A phenylalanine on a target helix, with several binder side chains gathered around it, is the landmark of this site on an NAD-dependent epimerase/dehydratase domain-containing protein from Hyphomicrobiales. The binder is a 67-residue miniprotein. All structures here are computed, and each effect on binding reflects a calculated interface score rather than a measurement.

Target sequence: MRFFIFGAGYSACAFARQSNADFYGTTRSENRFSDLEKANIKPLIFPNYNSQTNLENTLNQITHLIISIPPDETGDSLLRQSSLLDHTKKLEWIGYLSTIGVYGDHQGKWIDETAPCYPKLERNKARLQAENEWTEFAKLKNIPLAILRLGGIYGPGRNAFIKLTENKARRIIKKDQVFNRIHSDDIAGILNLFSQNKVRGIYNLVDCEPAPPQDVITYASTLMGMIPPIEQSFEEATMSSMARSFYNDNKRISNRKLRSIGYLFKYQNYQLALDAMWASGNWK

Starting binder: SIEDAFDEFLYFMMEPYGIDDNEDTFSASDLKELFGDSEEGKIFAEILENHDDMSVAEIREAIRRYQ

Predicted starting complex, target first:
Amino acid sequence: MRFFIFGAGYSACAFARQSNADFYGTTRSENRFSDLEKANIKPLIFPNYNSQTNLENTLNQITHLIISIPPDETGDSLLRQSSLLDHTKKLEWIGYLSTIGVYGDHQGKWIDETAPCYPKLERNKARLQAENEWTEFAKLKNIPLAILRLGGIYGPGRNAFIKLTENKARRIIKKDQVFNRIHSDDIAGILNLFSQNKVRGIYNLVDCEPAPPQDVITYASTLMGMIPPIEQSFEEATMSSMARSFYNDNKRISNRKLRSIGYLFKYQNYQLALDAMWASGNWK
Amino acid sequence: SIEDAFDEFLYFMMEPYGIDDNEDTFSASDLKELFGDSEEGKIFAEILENHDDMSVAEIREAIRRYQ
């Protein structure tokens, strides 16, 4: 398998480190080339590339495409900009990294991939439009497409231990509020399974336990032997109106579709992930 | 501070929505939608004025230069 990743960021690097495949990946400038190379990703610049021919020749060789760049204000920017994707002559599978933000608020209810989408933020509306545009592209080209709606990403260097160490963690208590998460090793495992089997359709990439954000902080504090930050009620906490607005989006995302096709989670919940990262020291 | 406000914005974009802060970008409209006419929102509008979408790293650098 030869992968091309538009937007080779945190999740892409986690996937590439665990894979034996060949990887090309884009970043916006040379500043991240060393990071990509350490993850065994051959780096390219996008969107401000110097050689369209070099991009086209590379795209002509790849078999698997992953889209991890954000949409613009109206939808997917890549599909509108270019003949670049006309050069993907050997393409066998497409993975589109989306967000559970496309669902919007569901009043704390359990939902699956069949739920209606009520995105609140314009950026999440644009993401949903981009999902539709990639669906039409894949249909036109007769190529399998997986749309992967990710929850909150955490893993090495990006977790509650880091927030606590930086003295930036808070415990704000709003009754019934949860967030939905997935560990980067499970993103990598899912991308590996989906690309190998050319899985198609819309899938929620979240672990098995929607959880209040304050509970994750409490658990991490206990592992570190730290006194957790003080609890503050949502009604009384000092919070910006920006921060408060995110507590209006509440839903519990089911991963049953993902499990039904045989994916076995490395970390079914945040407790297992934090335990493992703390014990190994791999949380940094 | 403006840096703290941006860190809080990223936290709330990352925790529920799976933002990949290495390669994700934001526009002036993205920040204006959430910060509105606040003092922070006015500063972000100035920082991103006449720019296309900017990555997290690009915005952090622009914040450093603003200060």

That phenylalanine is target Phe246. The binder's first helix lies against it and nearby target Met242 and Phe179. The following loop reaches target Gly9, Tyr10 and Arg32, and the second helix meets target Leu121 through Arg123. Each mutant is compared with the reference, the best design so far, which is initially the starting binder.

## Position 17

What happens on changing binder Tyr17 to Asn?

The score is essentially unchanged, and the reference stays. At the end of the first helix, tyrosine rests against target Gly101 and Phe246 and hydrogen-bonds to Asp249. Asparagine instead bonds to target Thr99 and the Gly101 backbone, while binder Gly18 gains backbone bonds to target Leu150 and Gly151. These may offset the missing ring.

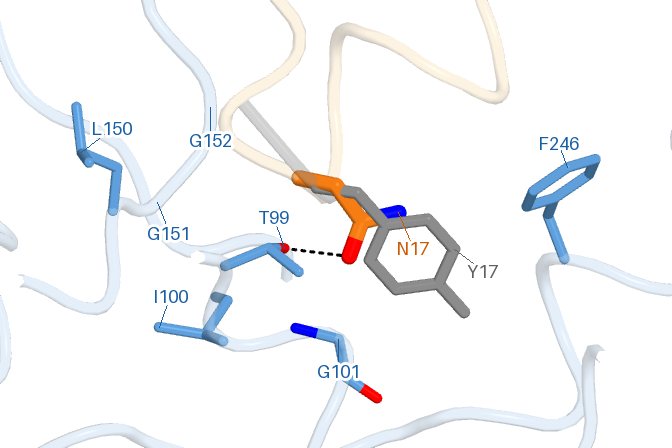
Binder Tyr17 to Asn, with the old side chain gray, the new one orange, and target residues including Thr99, Gly101 and Phe246 blue. The close-ups each come from a single predicted structure, whose polar contacts are dashed; some don't hold up in repeat predictions, and the text doesn't count them.

## Position 27

How does binder Ser27 to Gln fare?

It ties with the reference in silico and is not kept. This loop serine only grazes target Glu73, whereas glutamine bonds to that residue's backbone and leans on target Asp72. Restraining a flexible side chain may cost as much as those contacts return.

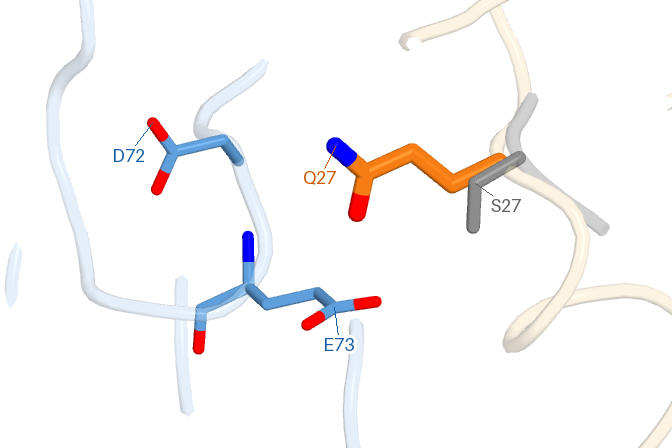
Binder Ser27 to Gln beside target Asp72 and Glu73.

## Position 19

What does binder Ile19 to Leu do?

The modelled interface holds level, so isoleucine stays. Both loop residues make only glancing contact, isoleucine with target Arg123 and Arg158, leucine with target Ile153. Salt bridges form and break elsewhere with no evident net effect.

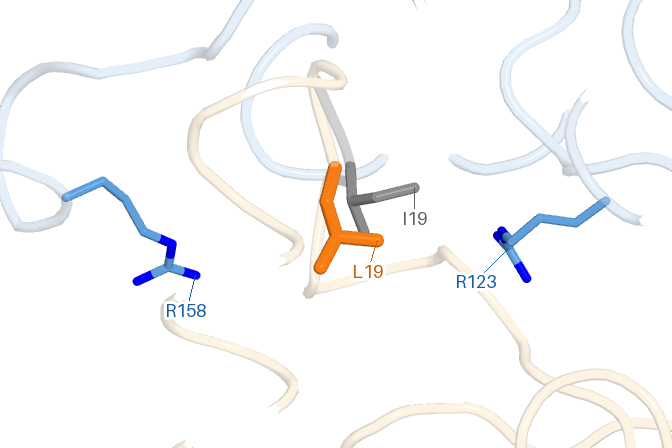
Binder Ile19 to Leu near target Arg123 and Arg158.

## Positions 18 and 22

What follows from pairing Gly18 to Ser with Asn22 to Gln in the binder's loop?

The modelled interface improves, and this mutant becomes the reference. Where glycine made little contact, serine hydrogen-bonds to target Thr99 and the backbone of Leu150 and Gly151. Glutamine keeps asparagine's bond to the target Tyr10 backbone and adds one to target Arg32, plausibly through its longer reach. This comparison alone cannot divide the credit.

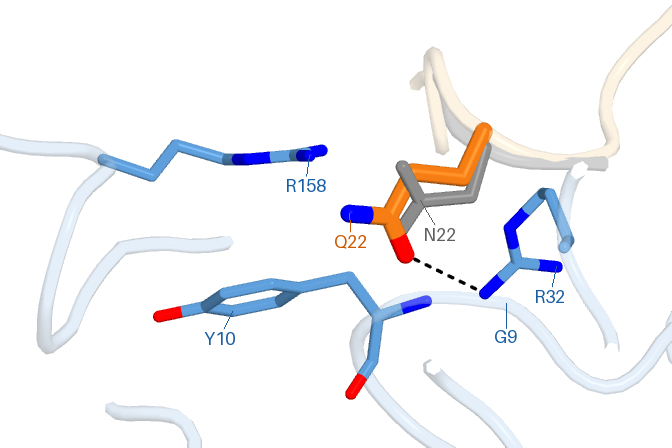
Binder Asn22 to Gln with target Gly9, Tyr10, Arg32 and Arg158.

## Positions 21 and 23

How does the binder respond to Asp21 to Glu plus Glu23 to Tyr?

There is a large predicted loss, and both are discarded. Binder Asp21 formed a salt bridge with target Arg158, but glutamate there finds no lasting partner. Binder Tyr23 makes new contacts around target Thr26 and Ile69 while giving up the salt bridge to target Arg32, and the whole binder shifts. Losing these charge pairs is a likely cause, although neither substitution is tested alone.

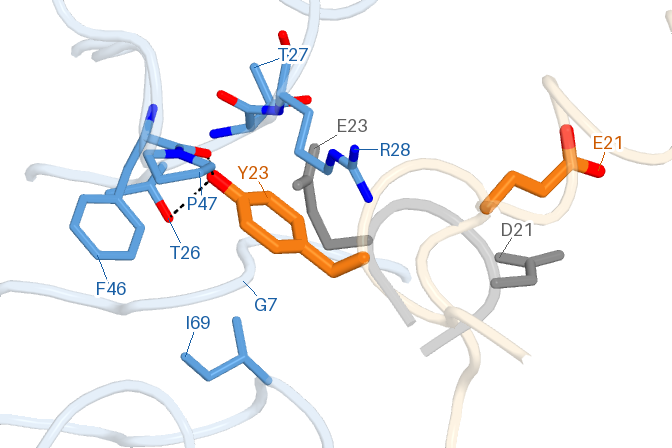
Binder Asp21 to Glu and Glu23 to Tyr, with the old binder overlaid on the new pose, near target Thr26, Thr27, Arg28 and Ile69.

## Position 15

What is the effect of binder Glu15 to Lys?

The modelled interaction gets weaker, so glutamate stays. Lysine at this first-helix position still touches target Phe179 and keeps a backbone bond to target Gly152, but the salt bridge with target Arg181 disappears. A positive charge probably suits that neighbor poorly.

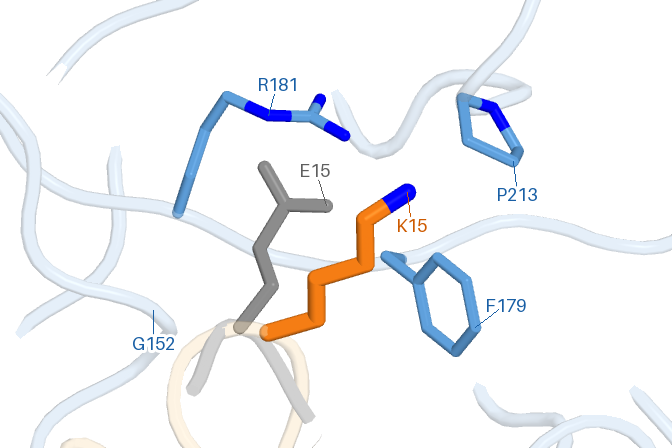
Binder Glu15 to Lys with target Gly152, Phe179 and Arg181.

## Position 15 again

And what of binder Glu15 to His?

This mutant also underperforms in silico and is dropped. Histidine retains contact with target Phe179 but loses both the Arg181 salt bridge and the Gly152 bond. Because histidine is mostly neutral, the shared problem may be removal of the acid, or the contacts that both mutants lose earlier in the helix.

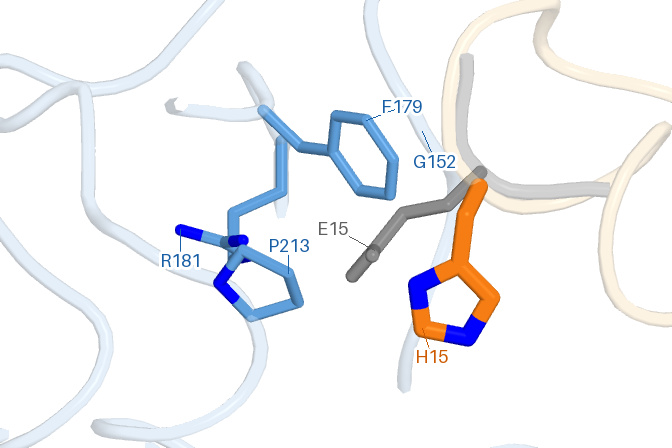
Binder Glu15 to His with target Gly152, Phe179 and Arg181.

## Positions 19 and 33

What comes of combining binder Ile19 to Leu and Glu33 to Val?

The pair is inferior by the score, and the reference stands. From the second helix, glutamate lay against target Leu121 and Glu122 and bonded to the latter's backbone despite their like charges. Valine makes no persistent contact. Since the leucine substitution was neutral in the starting binder, valine is the likelier cause.

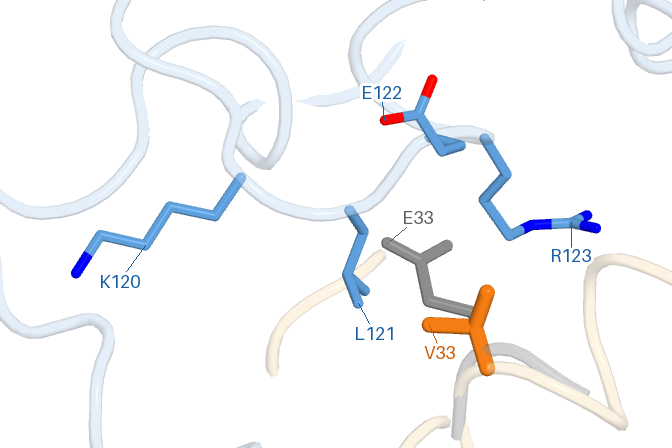
Binder Glu33 to Val beside target Lys120, Leu121, Glu122 and Arg123.

## Position 9

How does binder Phe9 to Asn compare?

The modelled interface deteriorates, so phenylalanine remains. Its ring, on the first helix, contacted target Met242 and Phe246. Asparagine bonds to target Ser240 instead, while binder Glu8 loses its hold on target Ser240, Met242 and Ala243. A small polar group seems a poor exchange on this nonpolar patch.

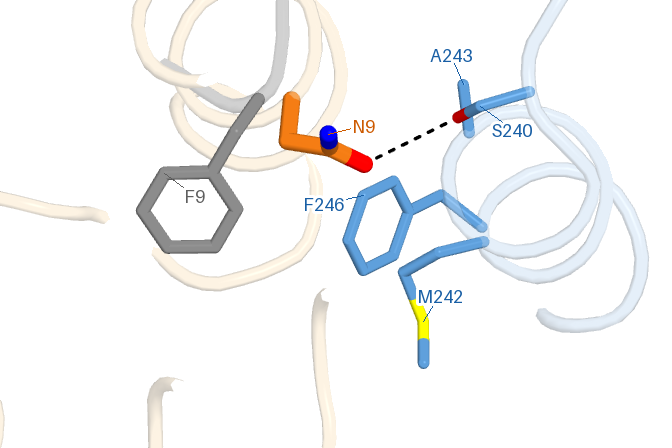
Binder Phe9 to Asn with target Ser240, Met242, Ala243 and Phe246.

## Position 16

What results from binder Pro16 to Val?

The result is a predicted gain, and valine joins Ser18 and Gln22 in the reference. It touches target Phe179 and Phe246 just as proline did, but its neighbors add contacts: binder Phe12 with target Phe179, binder Met13 with target Leu121, and binder Tyr17 with target Asp249. Proline cannot donate a helical backbone hydrogen bond, so replacing it may let the helix settle better.

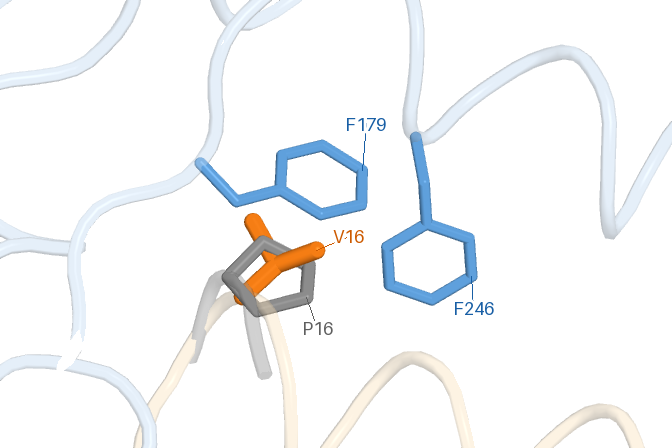
Binder Pro16 to Val beside target Phe179 and Phe246.

## Position 18

What happens on reverting binder Ser18 to Gly?

No clear change is predicted, and serine is retained. Glycine gives up the bonds to target Thr99 and Leu150, while binder Asp24 regains a salt bridge to target Arg123. Serine thus appears dispensable here, which suggests that Gln22 supplied the earlier gain, although the background now differs.

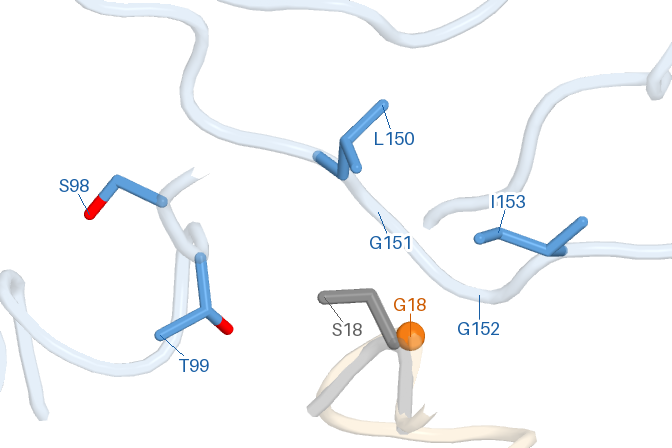
Binder Ser18 to Gly with target Thr99, Leu150, Gly151 and Ile153.

## Positions 12 and 24

Where do binder Phe12 to Tyr and Asp24 to Arg lead?

The modelled interaction gets much weaker, and neither is kept. Tyrosine preserves the first-helix ring's contacts and adds a hydrogen bond to target Tyr247. In the loop, aspartate made only light contact, whereas arginine reaches target Pro70 and brings positive charge close to target Arg123 and Arg127. Repulsion is the likelier explanation, though a cost from the added hydroxyl cannot be excluded.

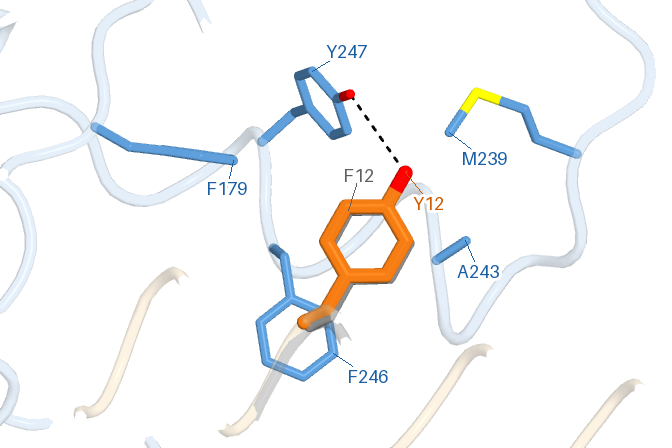
Binder Phe12 to Tyr among target Phe179, Ala243, Phe246 and Tyr247.

## Positions 19 and 24

How do binder Ile19 to Phe and Asp24 to Ile perform together?

They underperform in silico, leaving the reference unchanged. Phenylalanine gains contact with target Thr99, while the new isoleucine merely brushes target Arg123. Removing an acid near target arginines may be costly even without a steady salt bridge, but the bulkier ring could also contribute.

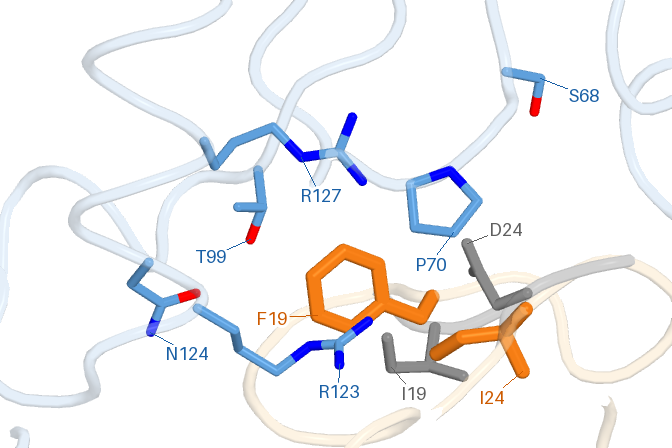
Binder Ile19 to Phe and Asp24 to Ile near target Pro70, Thr99, Arg123 and Arg127.

## Position 11

What does the score make of binder Tyr11 to Phe?

It rates the two about equally, and tyrosine stays. Either ring on the first helix lies against target Lys163, so the hydroxyl appears to add little.

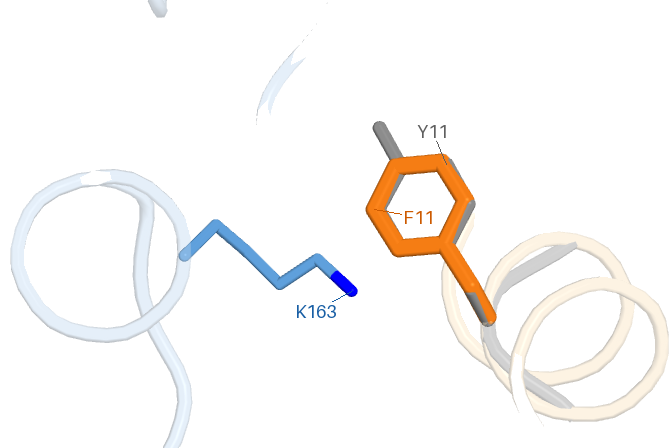
Binder Tyr11 to Phe beside target Lys163.

## Position 55

What is the outcome of binder Ser55 to Tyr?

Predicted binding is about the same, and the substitution is not adopted. Serine, in a later loop, scarcely reaches target Arg28. Tyrosine rests on it and bonds to its backbone and to target Thr27. However, binder Thr25 and Glu58 lose their contacts with that arginine, so the mutant may simply exchange partners.

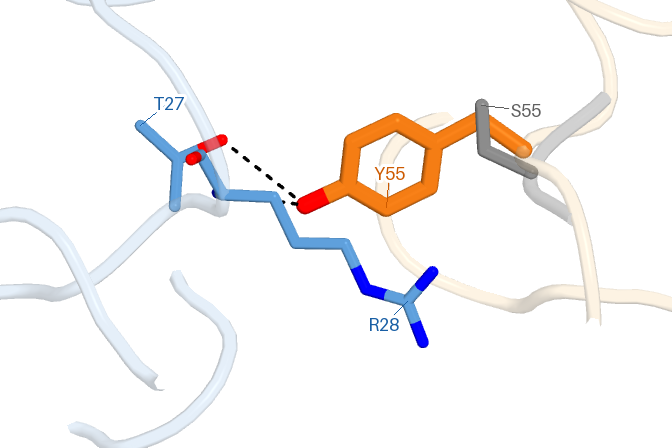
Binder Ser55 to Tyr with target Thr27 and Arg28.

## Positions 5 and 16

What happens with Ala5 to Trp and Val16 to Leu in the binder's first helix?

The mutant scores level with the reference, which stays. Tryptophan, like alanine, hardly meets target Met242, and leucine takes over valine's contacts with target Phe179 and Phe246. This fits the idea that removing proline matters more than the choice between these aliphatic residues.

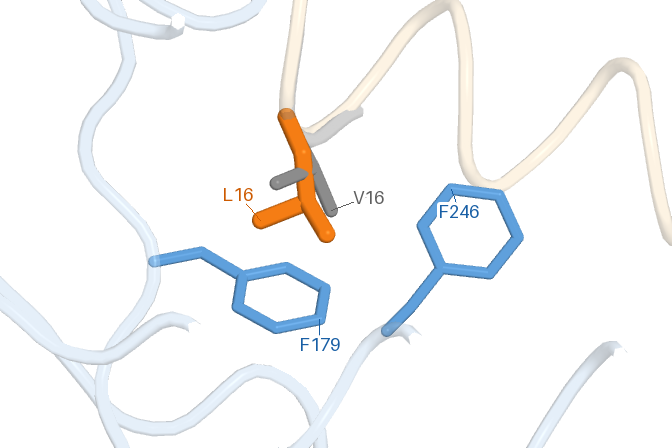
Binder Val16 to Leu beside target Phe179 and Phe246.

## Positions 17 and 24

How does binder Tyr17 to Asn fare alongside Asp24 to Ile?

The combination gives a predicted loss and is set aside. Asparagine bonds to target Asn124 but forfeits tyrosine's contacts with target Gly101, Leu121, Phe246 and Asp249. Isoleucine gains contact with target Pro70. Asparagine was tolerated in the starting binder, and every mutant lacking Asp24 scores lower, so suspicion falls on the missing acid, though no mutant isolates it.

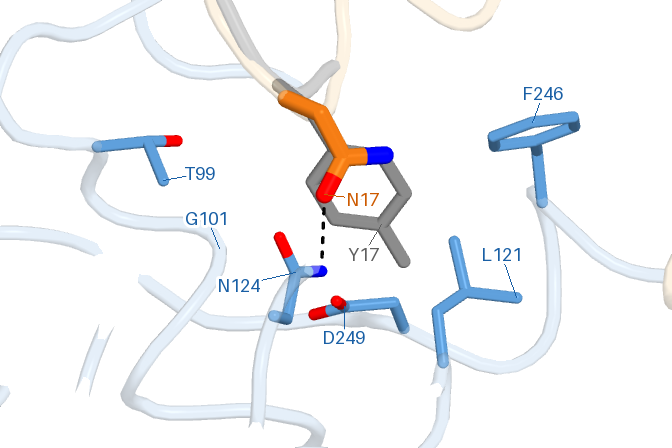
Binder Tyr17 to Asn with target Thr99, Leu121, Asn124, Phe246 and Asp249.

## What the target wants

The best design carries Gly18 to Ser, Asn22 to Gln and Pro16 to Val. It is far superior to the start by the score, and its interface is predicted with confidence.

Final binder: SIEDAFDEFLYFMMEVYSIDDQEDTFSASDLKELFGDSEEGKIFAEILENHDDMSVAEIREAIRRYQ

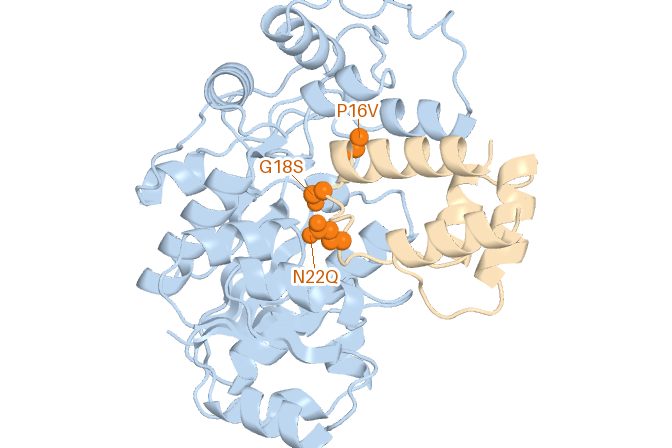
The final complex, with the target pale blue, the binder pale orange, and the side chains changed from the start as orange spheres.

The predictions favor a nonpolar first-helix face, with binder Phe9, Phe12, Met13 and Val16 covering the patch formed by target Phe179, Met242 and Phe246. Position 16 appears to suit valine or leucine better than proline. In the binder's loop, they favor glutamine at 22 and, judging from paired substitutions, the acids Asp21, Glu23 and Asp24 near target Arg158, Arg32 and Arg123 respectively. Binder Glu33 seems worth keeping for its bond to the target backbone. Binder Glu15 scores above lysine or histidine, although its salt bridge is absent from the final model.

Binder positions 11, 18, 27 and 55 tolerate the alternatives tried. The predictions argue against a small polar residue at 9, against stripping acids from the loop, and especially against the combinations that put tyrosine at 23 or arginine at 24.